User: An aspartate on one strand of my target pairs with both an arginine and a lysine of an antibody Fv. The target is a DUF2642 domain-containing protein from Bacillaceae. What surrounds that residue?

Target sequence: MNVKDFRRAAKRLLERQVVVDTTNQTYEGRLRAVEKDYITLCVMSCDHKYNEQIIIRIAEIVALSTL

Starting Fv: VH: EVQLVQSGAEVKKPGASVKVSCKASGYTITNHRIHWVRQAPGQGLEWIGGIAAGFGYAKYRRKFQGRVTMTADTSTSTVYMELSSLRSEDTAVYYCTRADLVKPSSSPKYWGQGTLVTVSS VL: DVQVTQSPSSLSASVGDRVTITCRSSQSLYAGYGYNYLSWYLHKPGKAPQLLIYGISNRASGVPDRFSGSGSGTDFTLTISSLQPEDFATYYCLQRLGGPFTFGQGTKVEIK

Computed backbone of the complex, before any changes:
Amino acid sequence: MNVKDFRRAAKRLLERQVVVDTTNQTYEGRLRAVEKDYITLCVMSCDHKYNEQIIIRIAEIVALSTL
Amino acid sequence: EVQLVQSGAEVKKPGASVKVSCKASGYTITNHRIHWVRQAPGQGLEWIGGIAAGFGYAKYRRKFQGRVTMTADTSTSTVYMELSSLRSEDTAVYYCTRADLVKPSSSPKYWGQGTLVTVSS
Amino acid sequence: DVQVTQSPSSLSASVGDRVTITCRSSQSLYAGYGYNYLSWYLHKPGKAPQLLIYGISNRASGVPDRFSGSGSGTDFTLTISSLQPEDFATYYCLQRLGGPFTFGQGTKVEIK
């Protein structure tokens, strides 16, 4: 899947709980943003002041889906 | 309404392979994982693996690594599980399942009807 | 890998009895801010497994009030407050922290 098609598919999952498989590990969290070359994922509740977000490079992503 | 419909029962000899299908309806499979779970007679439930259908990306329980292949055909909304080098202990009912999407702690909720695979000499 | 152990492996009970089944994980099932990925299933021969409890203590839609879940850390409990005829089945806990699913060995609840 090319980056354009990936970004389009990922945008349909904005604010959903997702599983992100990368070359190194798997993440689970709420999809917060889909940018040009990365996504941001909230791995804890982002409704509180102490939010934890991670950045995942799209180039490292092998799969993205809901649970 | 989400439905998962599996292919029919199979009888195989040791050393053969089996390919079980799971046709999904009521949702778009490209955004979801489909998991496979089996139960051998007199035994508990055992997770085999799962596939992110939109990416064709599968992960397997280590016990099955090398003998199982999961694939997806998004044009027919169908996922497949193929188990090779069958042994008598692979005799089981095989289920496909999908999680409920609504909750962050969701677990498999929608289940196929099961496919009995019998391996006998 | 996370290991999940149920106890007892089987029990005999009568209609109306209080039944308690435990599940112990080899690692804490905490997944960040308050989320825990332990669920309970009911399974009868010839039928697909039925989700009873998700997230430790939340009843799935249509599950009667007599089913409750509790626990924290590594120790989790399913309680059936007053066993009914339809509750004779095998019960499984499931954890999915880190993606892979791990079922407990099952607890068979039989009529005395």
């Amino acid at each position: 899947m090319n980056v354009k098609d990936f970004r389009r598919a990922a945008k349909r999952l904005l604010e959903r709980q997702v599983v992100v498989d990368t070359t190194n590990q798997t993440y689970e969290g709420r999809l917060r943003a889909v940018e040009k070359d990365y996504i941001t994922l909230c791995v804890m509740s982002c409704d509180h002041k102490y939010n934890e977000q991670i950045i995942i490079r799209i180039a490292e992503i092998v799969a993205l889906s809901t649970l | 309404e989400v439905q998962l419909v599996q292919s029919g029962a199979e009888v195989k000899k040791p050393g053969a392979s089996v390919k079980v299908s799971c046709k999904a309806s009521g949702y778009t499979i490209t955004n979801h994982r489909i998991h496979w779970v089996r139960q051998a007679p007199g035994q508990g439930l055992e997770w085999i693996g799962g596939i992110a259908a939109g990416f064709g990306y599968a992960k397997y329980r280590r016990k099955f690594q090398g003998r199982v292949t999961m694939t997806a055909d998004t044009s027919t909304s169908t996922v497949y599980m193929e188990l090779s080098s069958l042994r008598s202990e692979d005799t089981a009912v095989y289920y496909c399942t999908r999680a409920d999407l609504v909750k962050p702690s969701s677990s498999p909720k929608y289940w196929g009807q099961g496919t009995l695979v019998t391996v006998s000499s | 890998d996370v290991q999940v152990t149920q106890s007892p492996s089987s029990l005999s009970a009568s209609v109306g009895d209080r039944v308690t089944i435990t599940c112990r994980s080899s690692q804490s099932l905490y997944a960040g801010y308050g989320y825990n990925y332990l669920s309970w299933y009911l399974h009868k021969p010839g039928k697909a497994p039925q989700l009873l409890i998700y997230g430790i203590s939340n009843r799935a839609s249509g599950v009667p009030d007599r089913f409750s879940g509790s626990g924290s850390g590594t120790d989790f409990t399913l309680t059936i407050s007053s066993l009914q005829p339809e509750d004779f089945a095998t019960y499984y806990c499931l954890q999915r922290l880190g993606g892979p699913f791990t079922f407990g060995q099952g607890t068979k609840v039989e009529i005395k």

Reply: That is D21, on a strand surface that includes E28 and leads to the terminal T66 and L67. Binder residues carry HC or LC for the heavy or light chain, and bare residues are the target's. Numbering is sequential along each chain. All binding effects and structures here come from a prediction model, not from experiments.

User: What does LC Y33->W do in CDR-L1?

Reply: Predicted affinity holds level, so the start remains the current lead. The tyrosine has no stable contact, and tryptophan only grazes S45. Elsewhere, HC L101 gains a backbone hydrogen bond to R16.

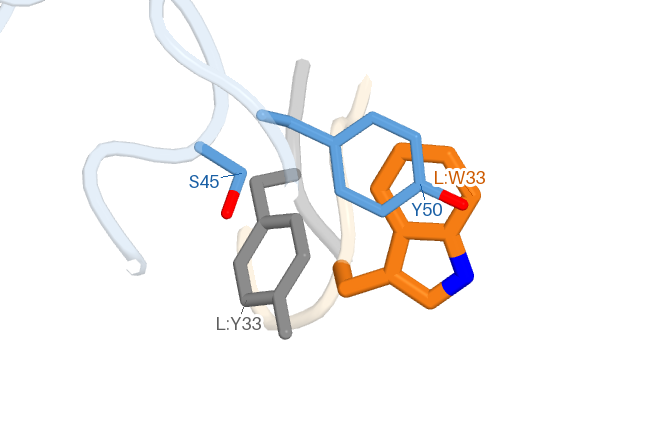
LC Y33->W, with the old side chain gray, the new one orange, and target S45 and Y50 blue. The close-ups each come from a single predicted structure, whose polar contacts are dashed; the text follows the consensus of the predictions, so the two can differ.

User: And LC Y33->F?

Reply: It also ties by the score and is not kept. Phenylalanine merely brushes Q25, T26, E28 and V43.

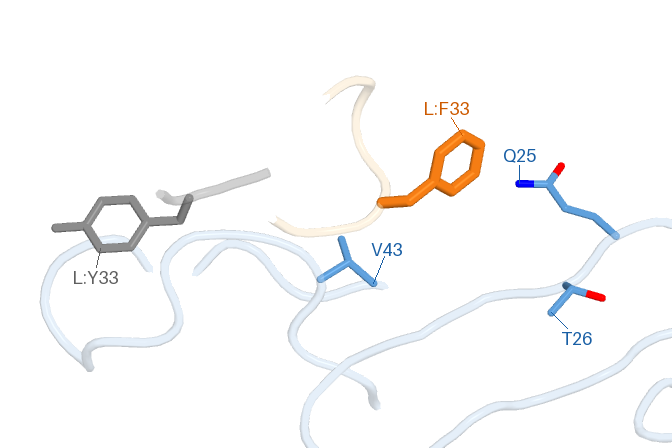
LC Y33->F beside target Q25, T26 and V43.

User: What about HC F55->L with LC R96->L?

Reply: Predicted affinity falls sharply. In the current lead, HC F55 in CDR-H2 rests against M1, F6, A63 and L64, while LC R96 in CDR-L3 forms a salt bridge with E28 and touches L67. The variant cannot be placed reliably, and either replacement could be responsible.

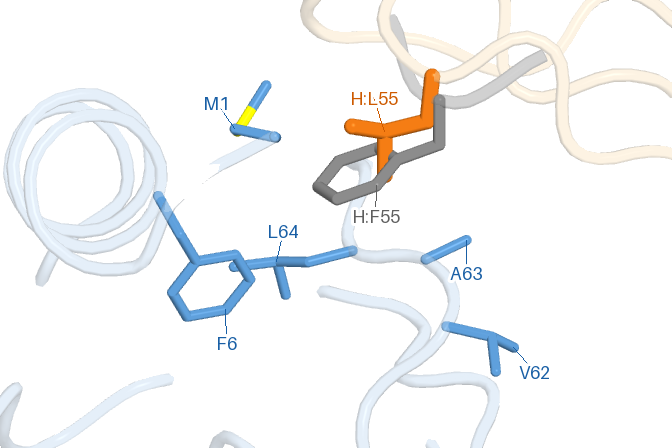
HC F55->L overlaid near target M1, F6, V62, A63 and L64.

User: How does HC K59->Y fare in CDR-H2?

Reply: It is computed to be strongly unfavorable. Lysine makes a salt bridge with D21 and a hydrogen bond to T26. No dependable pose emerges for tyrosine, but losing the charge beside D21 is a plausible cause.

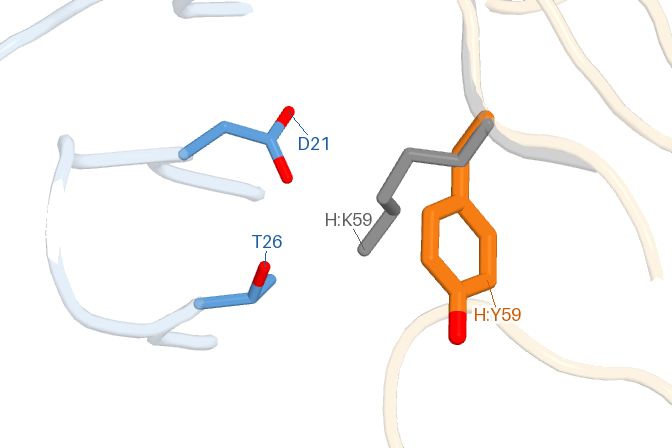
HC K59->Y overlaid near target D21 and T26.

User: And LC R96->K?

Reply: This is computed to be neutral, and arginine stays. Lysine preserves the E28 salt bridge and L67 contact, suggesting either cation serves. LC Y37 gains a hydrogen bond to E28, while HC N31 loses a backbone hydrogen bond to T66 and HC A99 leaves L67.

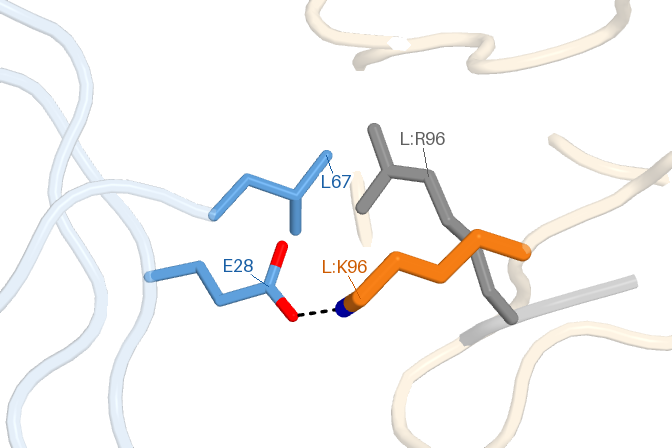
LC R96->K with target E28 and L67.

User: What happens with HC Y57->S?

Reply: The variant is inferior by the score. This CDR-H2 tyrosine lies against D21, V62 and A63. Serine is probably too small to cover them, though its placement is uncertain.

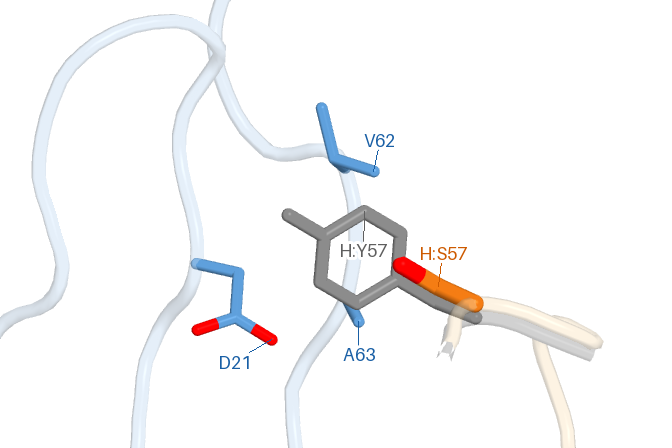
HC Y57->S near target D21, V62 and A63.

User: And HC N31->E in CDR-H1?

Reply: Predicted affinity rises, making this the current lead. Glutamate retains asparagine's packing against L13 and backbone hydrogen bonds with T66, and adds salt bridges to R12 and R16. Its negative charge appears to complement that arginine pair.

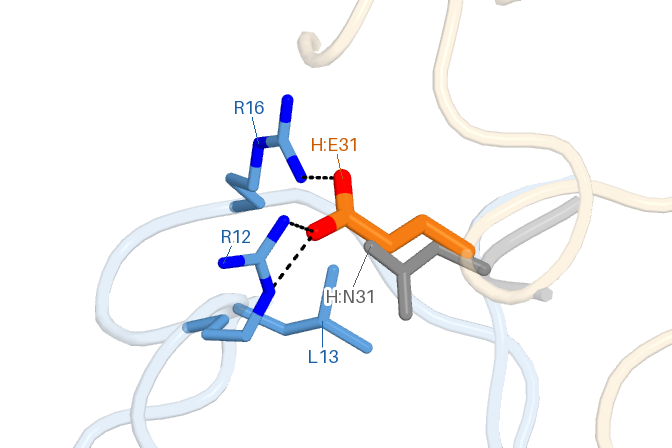
HC N31->E with target R12, L13 and R16.

User: What about HC A99->Y in CDR-H3?

Reply: The replacement is computed to be favorable and joins HC E31 in the current lead. Both side chains contact L67, but a ring probably covers the leucine better than a methyl does. HC R33 gains a hydrogen bond to the T66 backbone and HC F55 reaches V62, although LC F101 loses contact with L67.

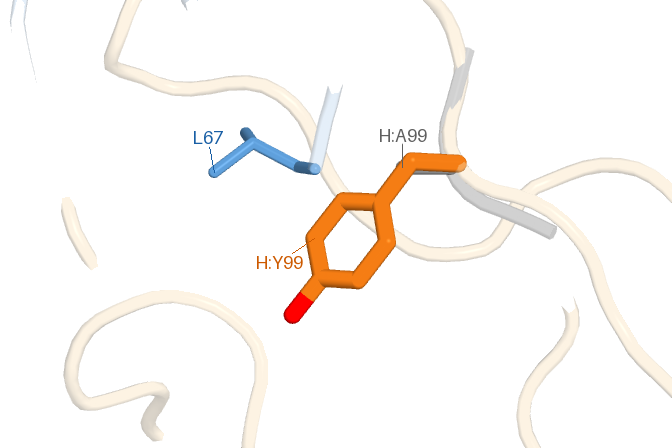
HC A99->Y beside target L67.

User: And HC L101->I, in the same loop?

Reply: Predicted affinity falls. Leucine skims R16 and T66, and isoleucine skims those plus L67. HC R33 loses its bond to the T66 backbone, perhaps because branching nearer the main chain shifts the local fit.

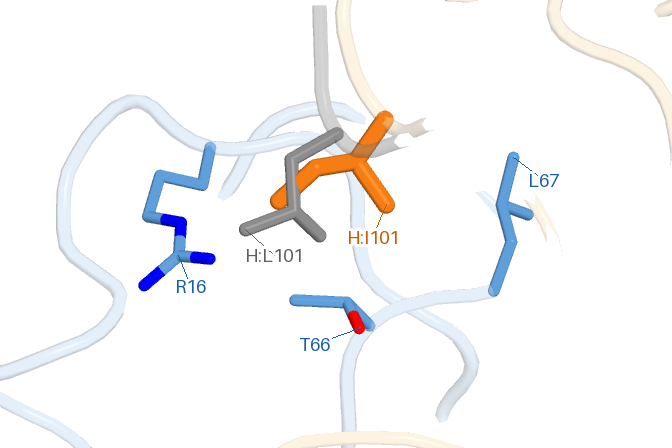
HC L101->I near target R16, T66 and L67.

User: How do HC R33->Y and HC P104->Y do together?

Reply: They are far inferior by the score. The CDR-H1 arginine forms a salt bridge with D21 and hydrogen bonds to S65 and the V19 and T66 backbones. Tyrosine keeps the packing against V19 and L67 but offers D21 only a hydrogen bond. In CDR-H3, HC Y104 loses proline's Q17 contact, and elsewhere HC K59 loses its T26 bond. The missing charge may matter, but the replacements cannot be separated.

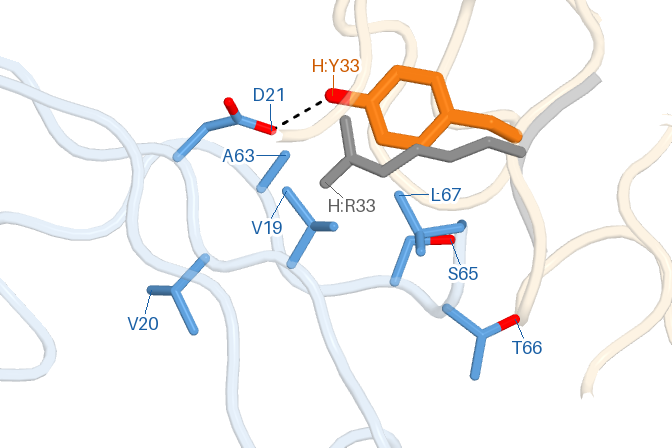
HC R33->Y among target V19, V20, D21, A63, S65, T66 and L67.

User: What does HC H32->Q do?

Reply: It is computed to be unfavorable. Histidine hydrogen bonds to T66, whereas glutamine hardly meets S65 and T66. Neighboring HC R33 also loses its L67 packing and its bonds to the V19 and T66 backbones, so histidine may help position CDR-H1.

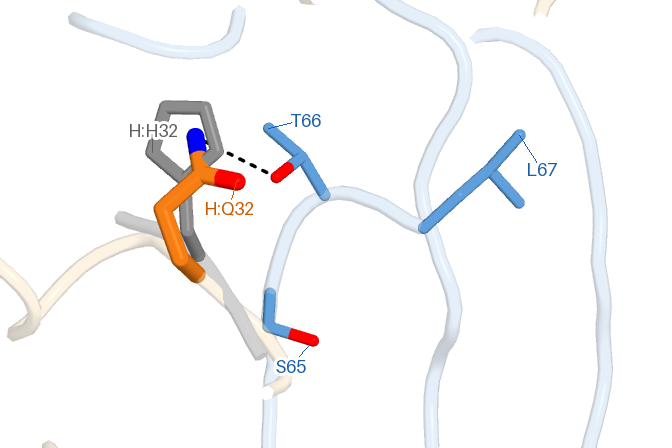
HC H32->Q beside target S65, T66 and L67.

User: And HC L101->W?

Reply: Predicted affinity is essentially unchanged, so leucine stays. Tryptophan turns glancing contacts with R16 and T66 into fuller packing, and the contacts do not explain why that brings no gain.

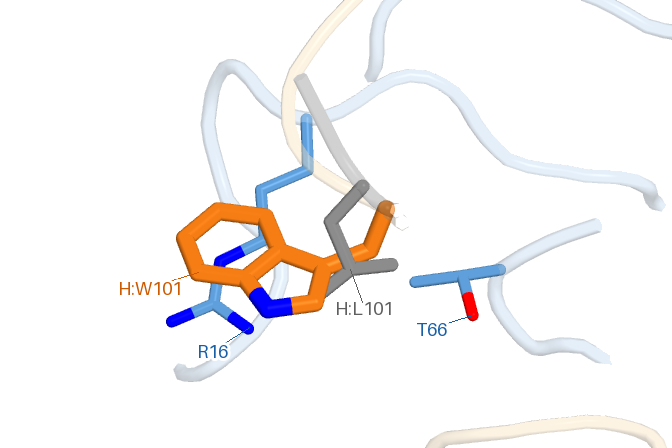
HC L101->W with target R16 and T66.

User: What about HC V102->S with LC Y33->T?

Reply: This variant is superior by the score, and both replacements enter the current lead. Neither old residue has a lasting contact. The CDR-H3 serine settles against R16 and T66 and forms a backbone-to-backbone hydrogen bond with Q17, while threonine just brushes M44. The contacts point toward serine, but this pair alone cannot assign credit.

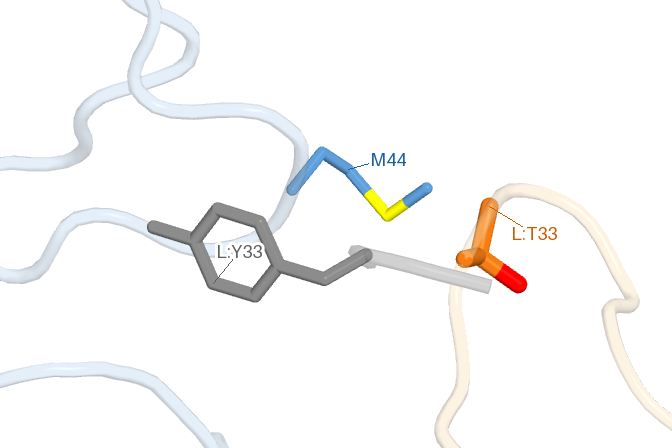
LC Y33->T near target M44.

User: And HC G54->L with LC T33->Y?

Reply: Together they are computed to be neutral, and neither is kept. Leucine in CDR-H2 rests on M1, which glycine scarcely reaches, and the restored tyrosine lies against V43 and M44. HC S102 loses its R16 contact.

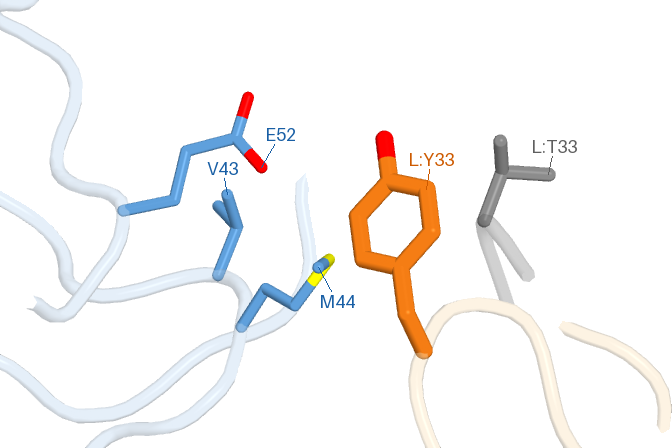
LC T33->Y near target V43, M44 and E52.

User: How does LC R96->M fare?

Reply: Predicted affinity falls steeply. Methionine holds neither the E28 salt bridge nor the L67 contact. Farther away, HC E31 loses its R16 salt bridge, HC S102 its R16 packing, and HC R33 its V19 backbone bond. Since lysine is tolerated at LC 96, positive charge seems to be the requirement.

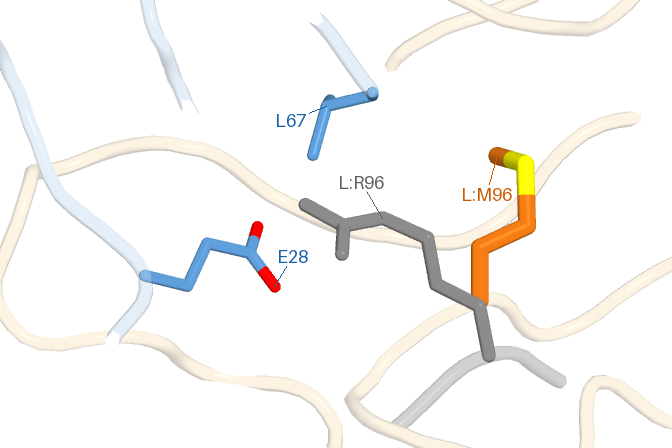
LC R96->M with target E28 and L67.

User: What about HC G54->L alone?

Reply: It ties with the current lead by the score, so glycine stays. Leucine again covers M1, and LC Y35 gains packing and a hydrogen bond at M44. The similar result with either residue at LC 33 suggests that HC S102 drives the earlier paired gain.

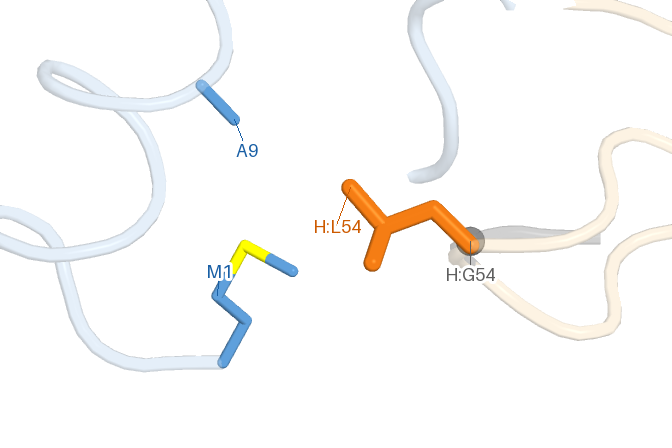
HC G54->L beside target M1 and A9.

User: And HC T28->D with HC H32->S, both in CDR-H1?

Reply: The pair is computed to be unfavorable. Aspartate forms a salt bridge with R12 where threonine has no regular partner, but serine gives up histidine's T66 hydrogen bond. HC S102 also loses its R16 packing and Q17 bond. Removing histidine may outweigh the new bridge, which would fit HC H32->Q, though neither replacement is isolated.

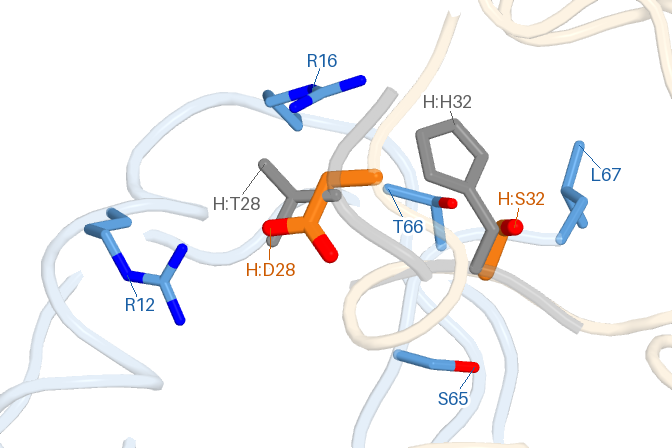
HC T28->D and HC H32->S with target R12, R16, S65, T66 and L67.

User: Which design ranks highest overall?

Reply: The one carrying HC N31->E, HC A99->Y, HC V102->S and LC Y33->T. It is far superior to the start by the score, and its interface is predicted with moderate confidence.

Its sequence: VH: EVQLVQSGAEVKKPGASVKVSCKASGYTITEHRIHWVRQAPGQGLEWIGGIAAGFGYAKYRRKFQGRVTMTADTSTSTVYMELSSLRSEDTAVYYCTRYDLSKPSSSPKYWGQGTLVTVSS VL: DVQVTQSPSSLSASVGDRVTITCRSSQSLYAGTGYNYLSWYLHKPGKAPQLLIYGISNRASGVPDRFSGSGSGTDFTLTISSLQPEDFATYYCLQRLGGPFTFGQGTKVEIK

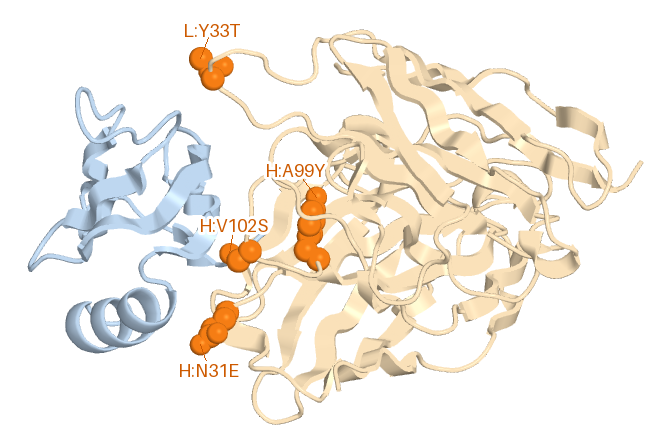
The final complex, with the target pale blue, the binder pale orange and side chains that differ from the start as orange spheres.

User: What does this target want from a binder?

Reply: The predictions favor matched charges: glutamate at HC 31 for R12 and R16, arginine at HC 33 and lysine at HC 59 for D21, and either cation at LC 96 for E28. They favor aromatic rings at HC 55 and HC 57 over the patch around V62 and A63, and at HC 99 against L67. Histidine suits HC 32 beside T66, and a small serine appears to let the HC 102 backbone reach Q17. The evidence for HC 33, HC 55 and HC 102 comes from paired replacements, so it is less direct.

Extra bulk at LC 33, HC 54 or HC 101 brings no predicted benefit. The predictions argue against isoleucine at HC 101, shrinking HC Y57, replacing HC H32 and, above all, removing the positive charges that face D21 and E28.